User: The target is a thiamine-binding protein domain-containing protein from Glomeromycetes, possibly one domain of it: MSGTTQNCHVLADFSIIPMGAGTNTTKYIVECQKVLLDSGLNFNLHANGTNLEGNYDQVMCAVRKCIDKMHEMGAPRCDTNIRLNTRTDKSVTMQDSIRVVTDKIAAETNANV

The starting minibinder is: SEEDASTQELIDVLARLLRQAMKNPDLTEAELRHQWAMTFAFLMNDIKNPEIKARARRDLRQVDRELEAVLARRRAAQ

Structure prediction before any mutation:
Amino acid sequence: MSGTTQNCHVLADFSIIPMGAGTNTTKYIVECQKVLLDSGLNFNLHANGTNLEGNYDQVMCAVRKCIDKMHEMGAPRCDTNIRLNTRTDKSVTMQDSIRVVTDKIAAETNANV
Amino acid sequence: SEEDASTQELIDVLARLLRQAMKNPDLTEAELRHQWAMTFAFLMNDIKNPEIKARARRDLRQVDRELEAVLARRRAAQ
């Protein structure tokens, strides 16, 4: 019944590439950051994506809303990468997640939001 | 250009986000400084137009000055 991840703290790093949307991808990043601001979650844009922190449902809902916004703005296709760090034994700070994501940068040098 | 206008808007949005983060008492000094540094690095890497990059540098330096004032006030309140 009560899953160990139901209310667990989640640190995520995600990136979305709007495809078929022309060369001005910056406007998509702008609108995505506004979506995240409205979510009330802690987040931070960085060179290889966006860090996002909250419970599992909040994090995944926020990412979905970003994808929805990019399609709404005219991108017919989006390539999304999401990495999740979940823990049930303690809180994980955004700073700790940033180190984990940074250590894996070489494997995930693709697309930014 | 339209892309340049979007880039200028991005600088404004990210500066606003940093300023809002400064008002969040749950974010530590280390977290705030890290967020500023990541934002600065992103803009310096993403912006190609040198005039707009120079603007970003100036705007983020101003945010950094504001951050230092906020952190000083936090220390005085402890």
């Amino acid at each position: 019944m009560s899953g160990t991840t139901q209310n667990c703290h989640v640190l995520a790093d995600f990136s979305i590439i709007p495809m078929g949307a022309g060369t001005n991808t910056t406007k998509y990043i702008v609108e995505c950051q506004k979506v995240l601001l409205d979510s009330g979650l802690n987040f931070n844009l960085h060179a290889n994506g966006t860090n996002l922190e909250g419970n599992y449902d909040q994090v995944m809902c926020a990412v979905r809303k970003c994808i929805d916004k990019m399609h709404e703005m005219g991108a017919p296709r989006c390539d999304t990468n999401i990495r999740l760090n979940t823990r049930t034994d303690k809180s994980v700070t955004m700073q700790d997640s940033i180190r984990v994501v940074t250590d894996k940068i070489a494997a995930e040098t693709n697309a930014n939001v | 250009s339209e892309e340049d206008a979007s880039t200028q808007e991005l600088i404004d949005v990210l500066a606003r986000l940093l300023r809002q983060a400064m008002k969040n008492p749950d974010l530590t000094e280390a977290e705030l400084r890290h967020q500023w540094a990541m934002t600065f690095a992103f803009l310096m890497n993403d912006i190609k137009n040198p005039e707009i990059k120079a603007r970003a540098r100036r705007d983020l330096r101003q945010v950094d000055r504001e951050l230092e004032a906020v952190l000083a006030r936090r220390r005085a309140a402890q």

What is the site like?

Model: It spans a target helix, Thr25 to Leu37, and a strand, Phe43 to His46, with nearby loops. All structures and outcomes here are computed, not measured. The starting binder has no reliable placement on the target.

User: Each trial replaces binder residues in the current lead. Summarise the binding consequence of His34 to Tyr with Gln35 to Tyr.

Model: Reduced predicted binding. With or without these helix 2 aromatics, the binder's placement is uncertain, so contacts offer no explanation.

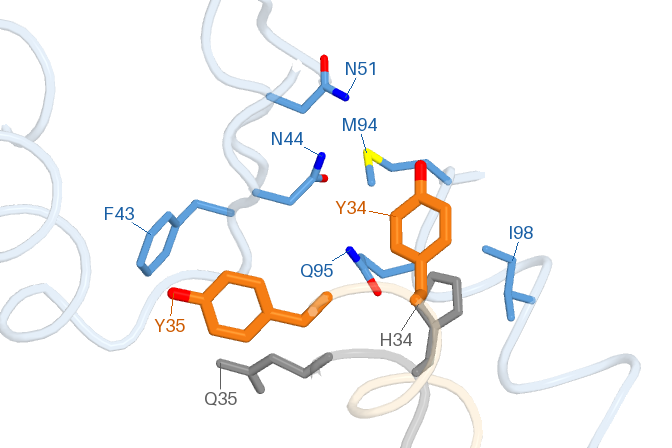
His34 to Tyr and Gln35 to Tyr near target Asn44 and Ile98, with old side chains gray, new ones orange and target residues blue. Throughout, dashed lines are the polar contacts of just the one model drawn; some don't hold up in repeat predictions, and the text doesn't count them.

User: Up, down, or flat: binding after Arg16 to Ala, Ala30 to Val and Thr39 to Val?

Model: Down, as modelled. These replacements in helices 1 and 2 leave the placement unresolved and the cause unclear.

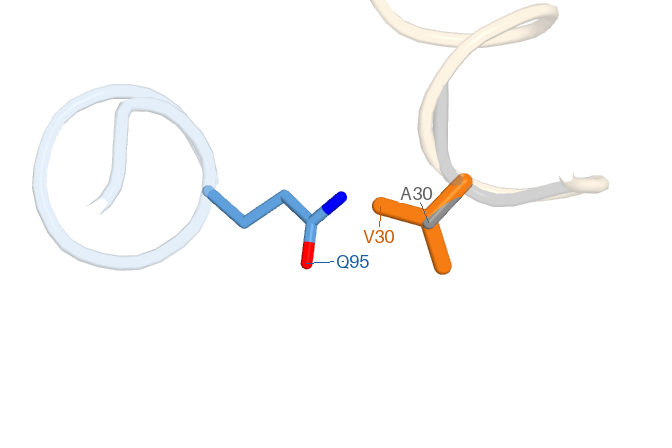
Ala30 to Val near target Gln95.

User: Is Met38 to Gln with Asp64 to Arg harmful or helpful?

Model: Helpful, by prediction, and this becomes the current lead. A definite pose appears: Gln38 on helix 2 grazes target Leu45, His46 and Ile105, while Arg64 on helix 3 brushes target Val113. Such light contacts hardly explain the gain.

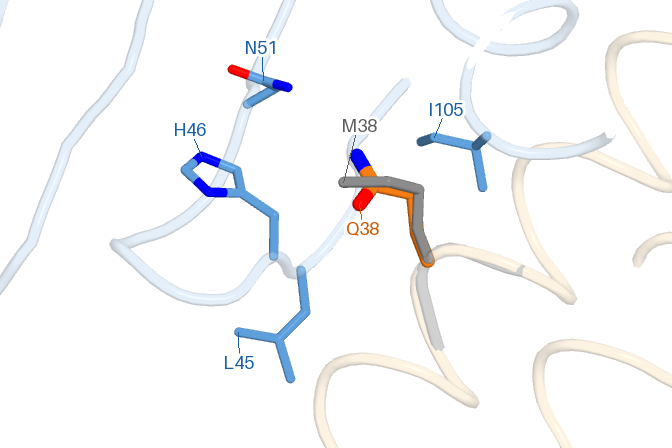
Met38 to Gln near target Leu45, His46 and Ile105.

User: Sort Val13 to Ala with Glu31 to Val: stronger binder, weaker binder, or no change.

Model: A much weaker predicted binder, with no dependable pose. In the current lead, Val13 on helix 1 rests against target Lys34, and Glu31 on helix 2 against target Gln95 and Ile98. Alanine may be too short to preserve that helix 1 packing.

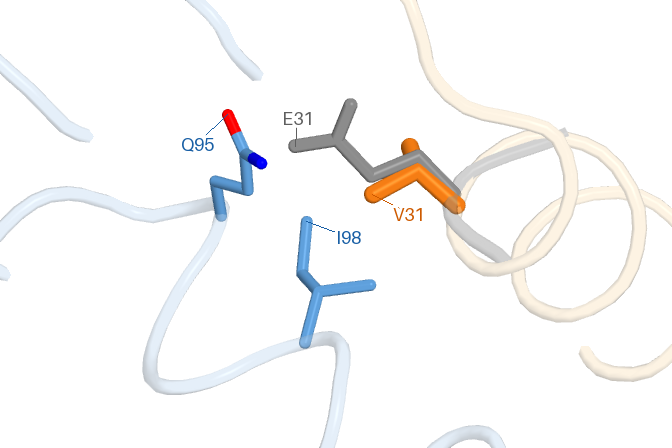
Glu31 to Val near target Gln95 and Ile98.

User: Suppose Glu31 to Ala, His34 to Gln and Gln38 to Glu were present. Would the binder be poorer?

Model: No, it is predicted to be about as good, and the current lead stays. Positions 31 and 34 let go of target Gln95, Ile98 and Thr102, while Glu38 hydrogen-bonds to target Asn44 and binder Gln35 settles against it. The strand contacts may offset the losses.

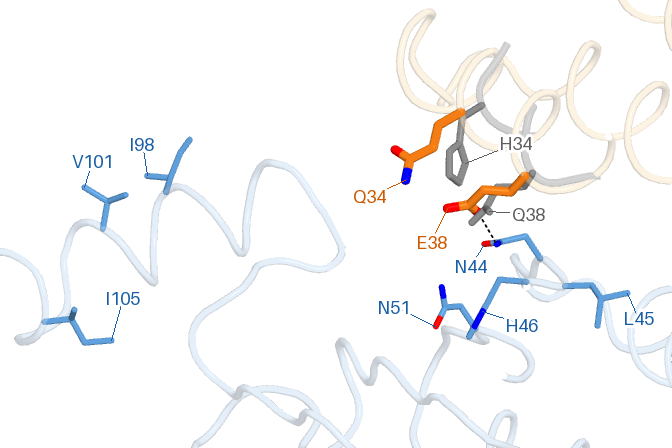
Gln38 to Glu and His34 to Gln near target Asn44, His46 and Ile98.

User: Summarise the effect of Glu3 to Val, Ser6 to His and Phe42 to Gln.

Model: Sharply reduced predicted binding, and an uncertain pose. Beforehand, Glu3 touches target Asn24, Ser6 hydrogen-bonds to it, and Phe42 covers target Leu45. Losing either the polar link or the hydrophobic cover could be responsible.

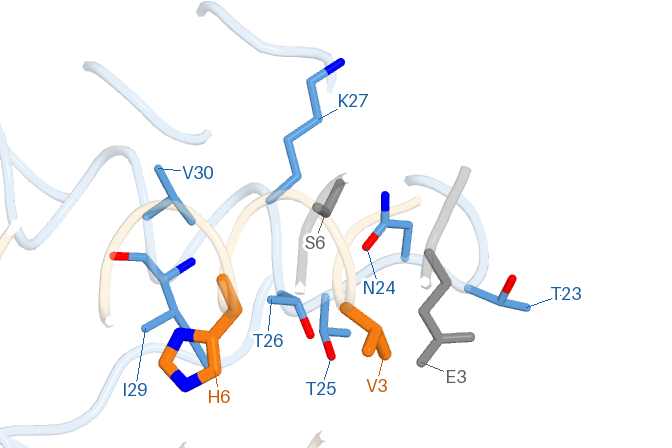
Ser6 to His and Glu3 to Val near target Asn24, Thr26 and Lys27.

User: Up, down, or flat after Glu9 to Lys and Gln35 to Asp?

Model: Far down in the prediction, with no settled placement. Glu9 forms a salt bridge with target Lys34, whereas Gln35 only skims the strand. Reversing the charge at 9 plausibly turns attraction into repulsion, though Asp35 may contribute.

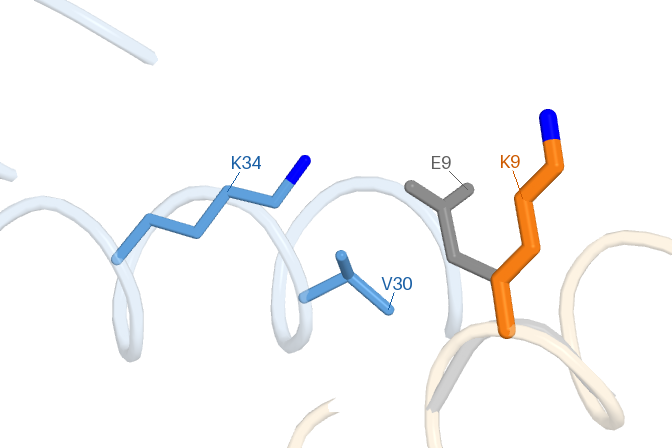
Glu9 to Lys near target Val30 and Lys34.

User: Is Leu10 to Ile with Glu31 to Ala harmful or helpful?

Model: Very harmful, as computed, and the pose becomes unreliable. Leu10 nestles against target Thr26, Ile29 and Val30, where isoleucine's branch near the backbone may fit poorly. Ala31 is tolerated in an earlier combination, so suspicion falls on position 10.

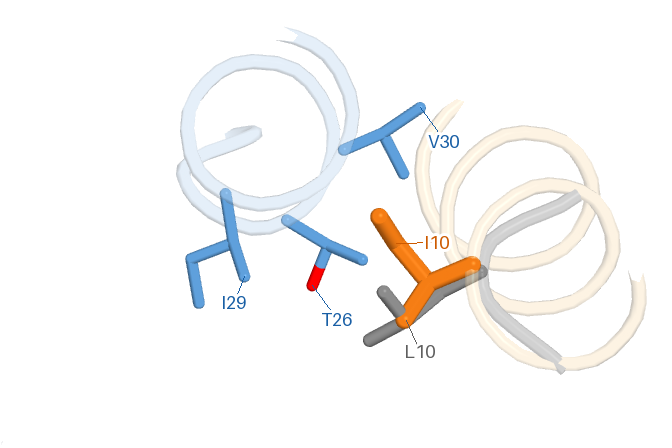
Leu10 to Ile near target Thr26, Ile29 and Val30.

User: Sort Glu3 to Asp, Leu17 to Tyr and Asp46 to Tyr: stronger, weaker, or no change.

Model: A much stronger predicted binder, now the current lead. Asp3 trades contact with target Asn24 for a hydrogen bond to Thr26. Tyr17 keeps leucine's packing against target Leu37 and Phe43, adding hydrogen bonds to Asn42 and the Phe43 backbone. Where Asp46 only grazes target Thr26, Tyr46 hydrogen-bonds to it and lies against it and Ile29, plausibly suiting a partly polar, partly hydrophobic patch. The pose shifts too, pairing binder Glu9 with target Lys27, so no single replacement earns the credit.

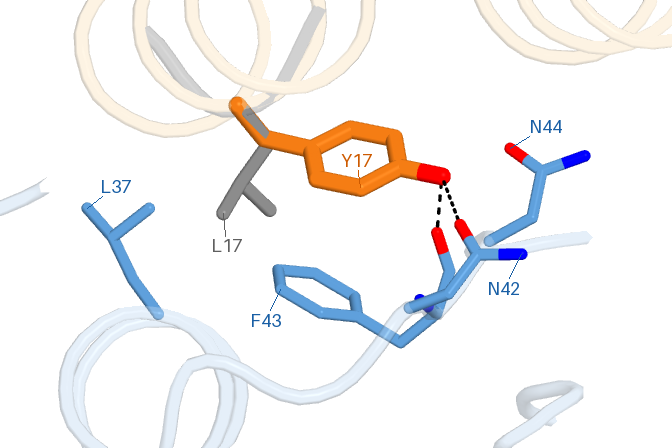
Leu17 to Tyr near target Leu37, Asn42 and Phe43.

User: Suppose Glu2 to Arg, Leu10 to Met and Leu14 to Phe were present. A poorer binder?

Model: Yes, a far poorer one is expected. Arg2 loses a faint touch on target Asn24. Met10 still meets target Ile29 and Val30, and Phe14 still meets Gln33 and Leu45, but the binder shifts and loses hydrogen bonds to target Asn42. The new shapes may push helix 1 out of register.

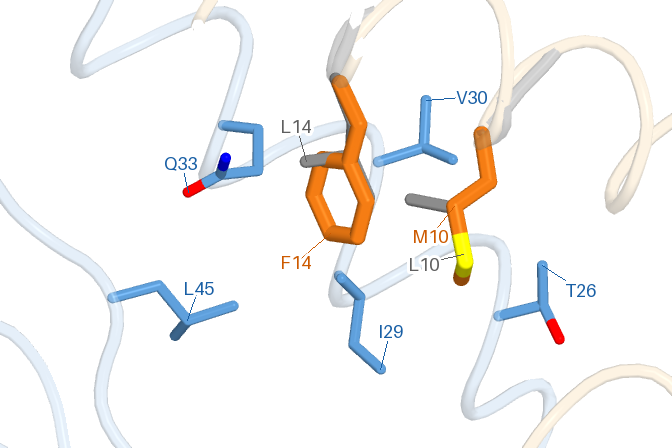
Leu10 to Met and Leu14 to Phe near target Val30, Gln33 and Leu45.

User: Summarise the consequence of Ser6 to Met, Leu10 to Phe and Tyr17 to Arg.

Model: Greatly reduced modelled binding. Met6 lacks serine's hydrogen bond to target Asn24, Phe10 reaches target Leu45, and Arg17 bonds to target Asn44 instead of Asn42. Binder Glu9 loses target Lys27. Added bulk seems a poor exchange for those polar links.

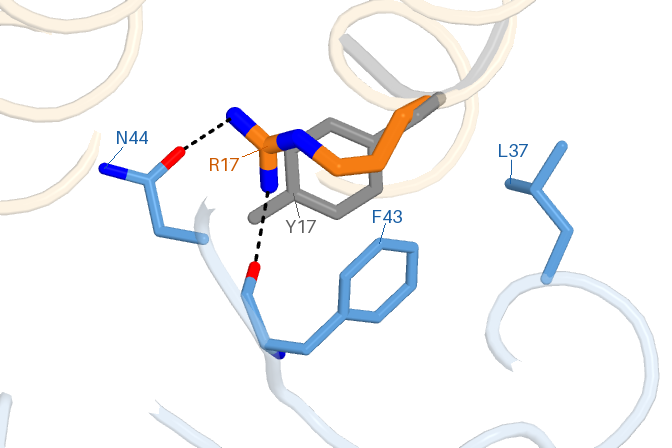
Tyr17 to Arg near target Leu37, Phe43 and Asn44.

User: Up, down, or flat after Ser6 to Tyr and Gln35 to Thr?

Model: Flat, by prediction, so neither is kept. Tyr6 still lies against target Thr26 and Lys27, but the pose moves, position 6 loses its bond to target Asn24, and position 35 its bond to target Asn42. The salt bridge to target Lys27 also goes, so these links seem dispensable here.

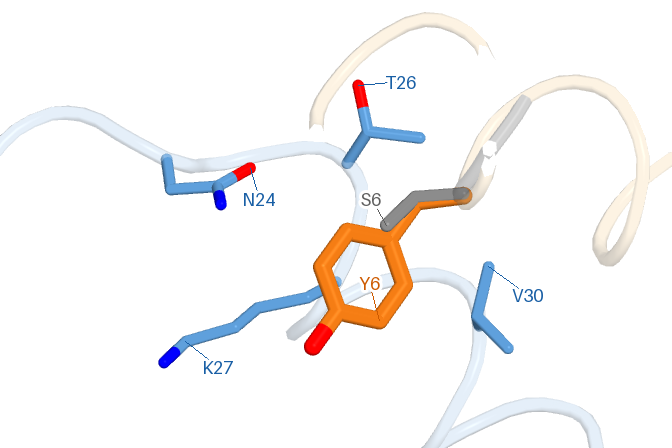
Ser6 to Tyr near target Asn24, Thr26 and Lys27.

User: Is Leu10 to Ser with Val13 to Lys harmful or helpful?

Model: Severely harmful in the prediction, leaving no trustworthy pose. Serine probably strips hydrophobic cover from target Ile29 and Val30, while lysine brings positive charge where valine meets target Gln33 and Lys34.

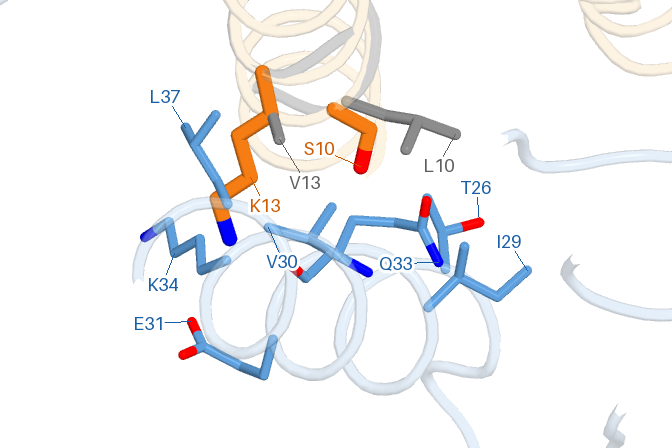
Leu10 to Ser and Val13 to Lys near target Ile29, Val30 and Lys34.

User: Sort Arg16 to Tyr, Gln20 to Glu and Gln38 to Asn: stronger, weaker, or no change.

Model: Weaker, as modelled. Tyr16 retains contact with target Leu37, while Glu20 loses its light touch there. Asn38 gives up glutamine's hydrogen bond to target Asn44 and packing against His46, perhaps because it is shorter.

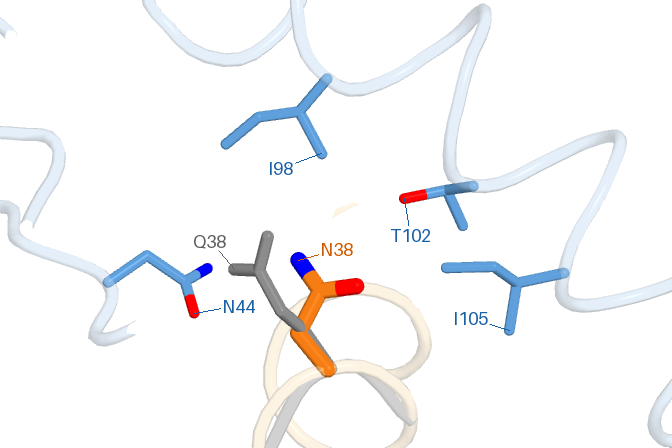
Gln38 to Asn near target Asn44, Thr102 and Ile105.

User: Suppose Glu9 to Gln, Gln20 to Trp and Gln35 to Phe were present. Would binding suffer?

Model: Yes, predicted binding is far poorer. Neutral Gln9 still touches target Val30 but forfeits the salt bridges to Lys27 and Lys34. In a shifted pose, Trp20 meets target Gly40, Phe35 meets target Asn44 and Met94, and hydrogen bonds to target Asn42 disappear. The lost charge is a likely contributor.

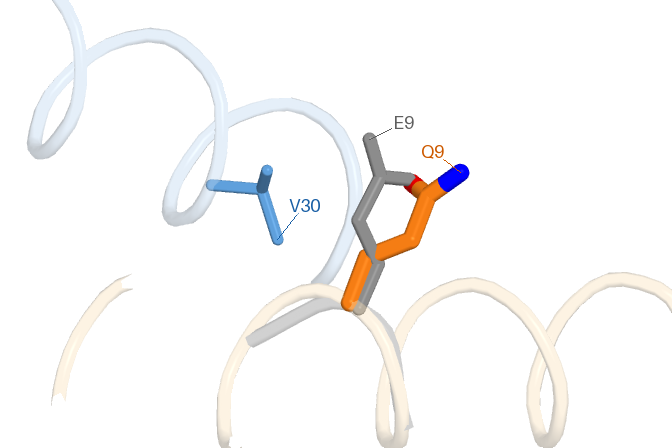
Glu9 to Gln near target Val30.

User: Summarise the consequence of Asp3 to Glu, Tyr17 to Ala and Gln35 to Phe.

Model: Enhanced predicted binding, making this the current lead. Glu3 drops the hydrogen bond to target Thr26, and Ala17 keeps only packing against target Phe43. However, Phe35 lies against target Asn44 with a backbone hydrogen bond, binder Gln20 settles onto target Leu37, and binder Asn24 takes over bonding to target Asn42. A small residue at 17 may let its neighbours approach, though the trial does not isolate it.

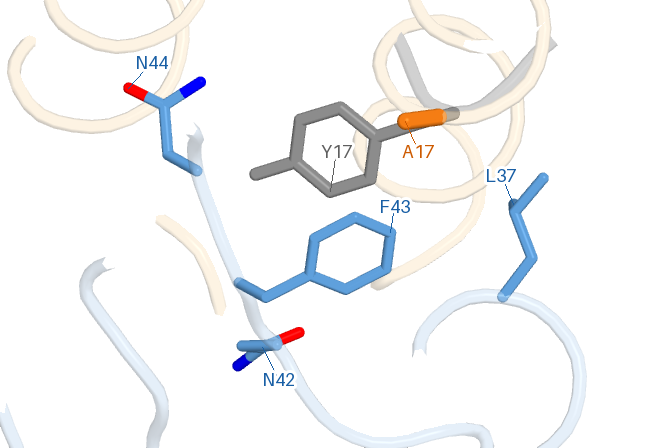
Tyr17 to Ala near target Leu37, Asn42 and Phe43.

User: Up, down, or flat after Leu14 to Phe and Ala17 to Ile?

Model: Far down, as computed. Phe14 keeps target Gln33 and Leu45, and Ile17 adds target Leu37, yet binder Val13 leaves target Gln33 and Phe35 loses its backbone bond to target Asn44. Since tyrosine fits at 17 earlier, the ring at 14 is the likelier wedge.

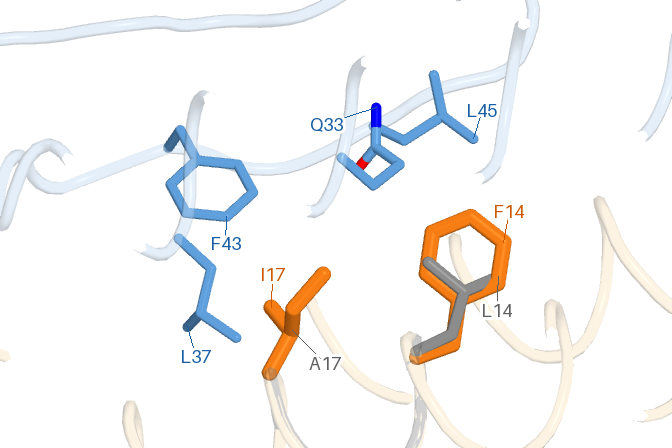
Ala17 to Ile and Leu14 to Phe near target Gln33, Leu37, Phe43 and Leu45.

User: Which design ranks best overall?

Model: The one carrying Leu17 to Ala, Gln35 to Phe, Met38 to Gln, Asp46 to Tyr and Asp64 to Arg, with position 3 back at Glu. It has a confidently modelled interface and far better predicted binding than the start: SEEDASTQELIDVLARALRQAMKNPDLTEAELRHFWAQTFAFLMNYIKNPEIKARARRDLRQVRRELEAVLARRRAAQ

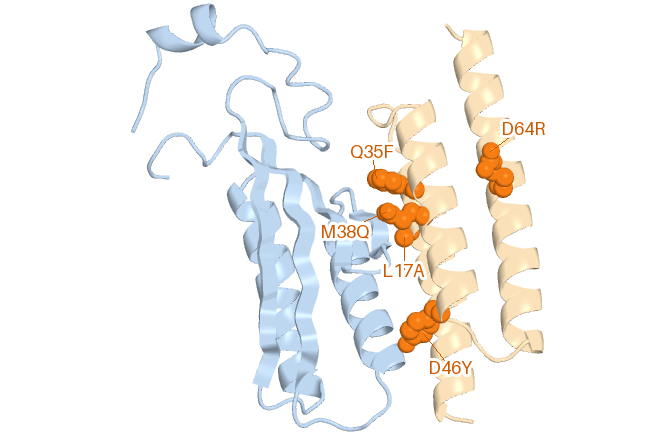
The final complex, with the target pale blue, the binder pale orange and side chains that differ from the start as orange spheres.

User: What does this target want from a binder?

Model: Along the target helix, the predictions favor a negative charge at binder position 9, facing target Lys34 and Lys27, followed by closely fitting aliphatic side chains: Leu10, Val13 and Leu14. Binder Tyr46 supplies a ring and a hydrogen bond at the patch formed by target Thr26 and Ile29.

Along the strand, they favor hydrogen bonds to target Asn44 from binder Gln38, Thr39 and the backbone at Phe35, with binder Phe42 covering target Leu45 to Ala47. Binder positions 6, 17 and 35 accept more variety, depending on their neighbours.

They disfavor neutral or positive residues at 9, reshaped or polar ones at 10, alanine or lysine at 13, phenylalanine at 14, and a shorter amide at 38. Because every trial combines replacements, each preference remains an inference.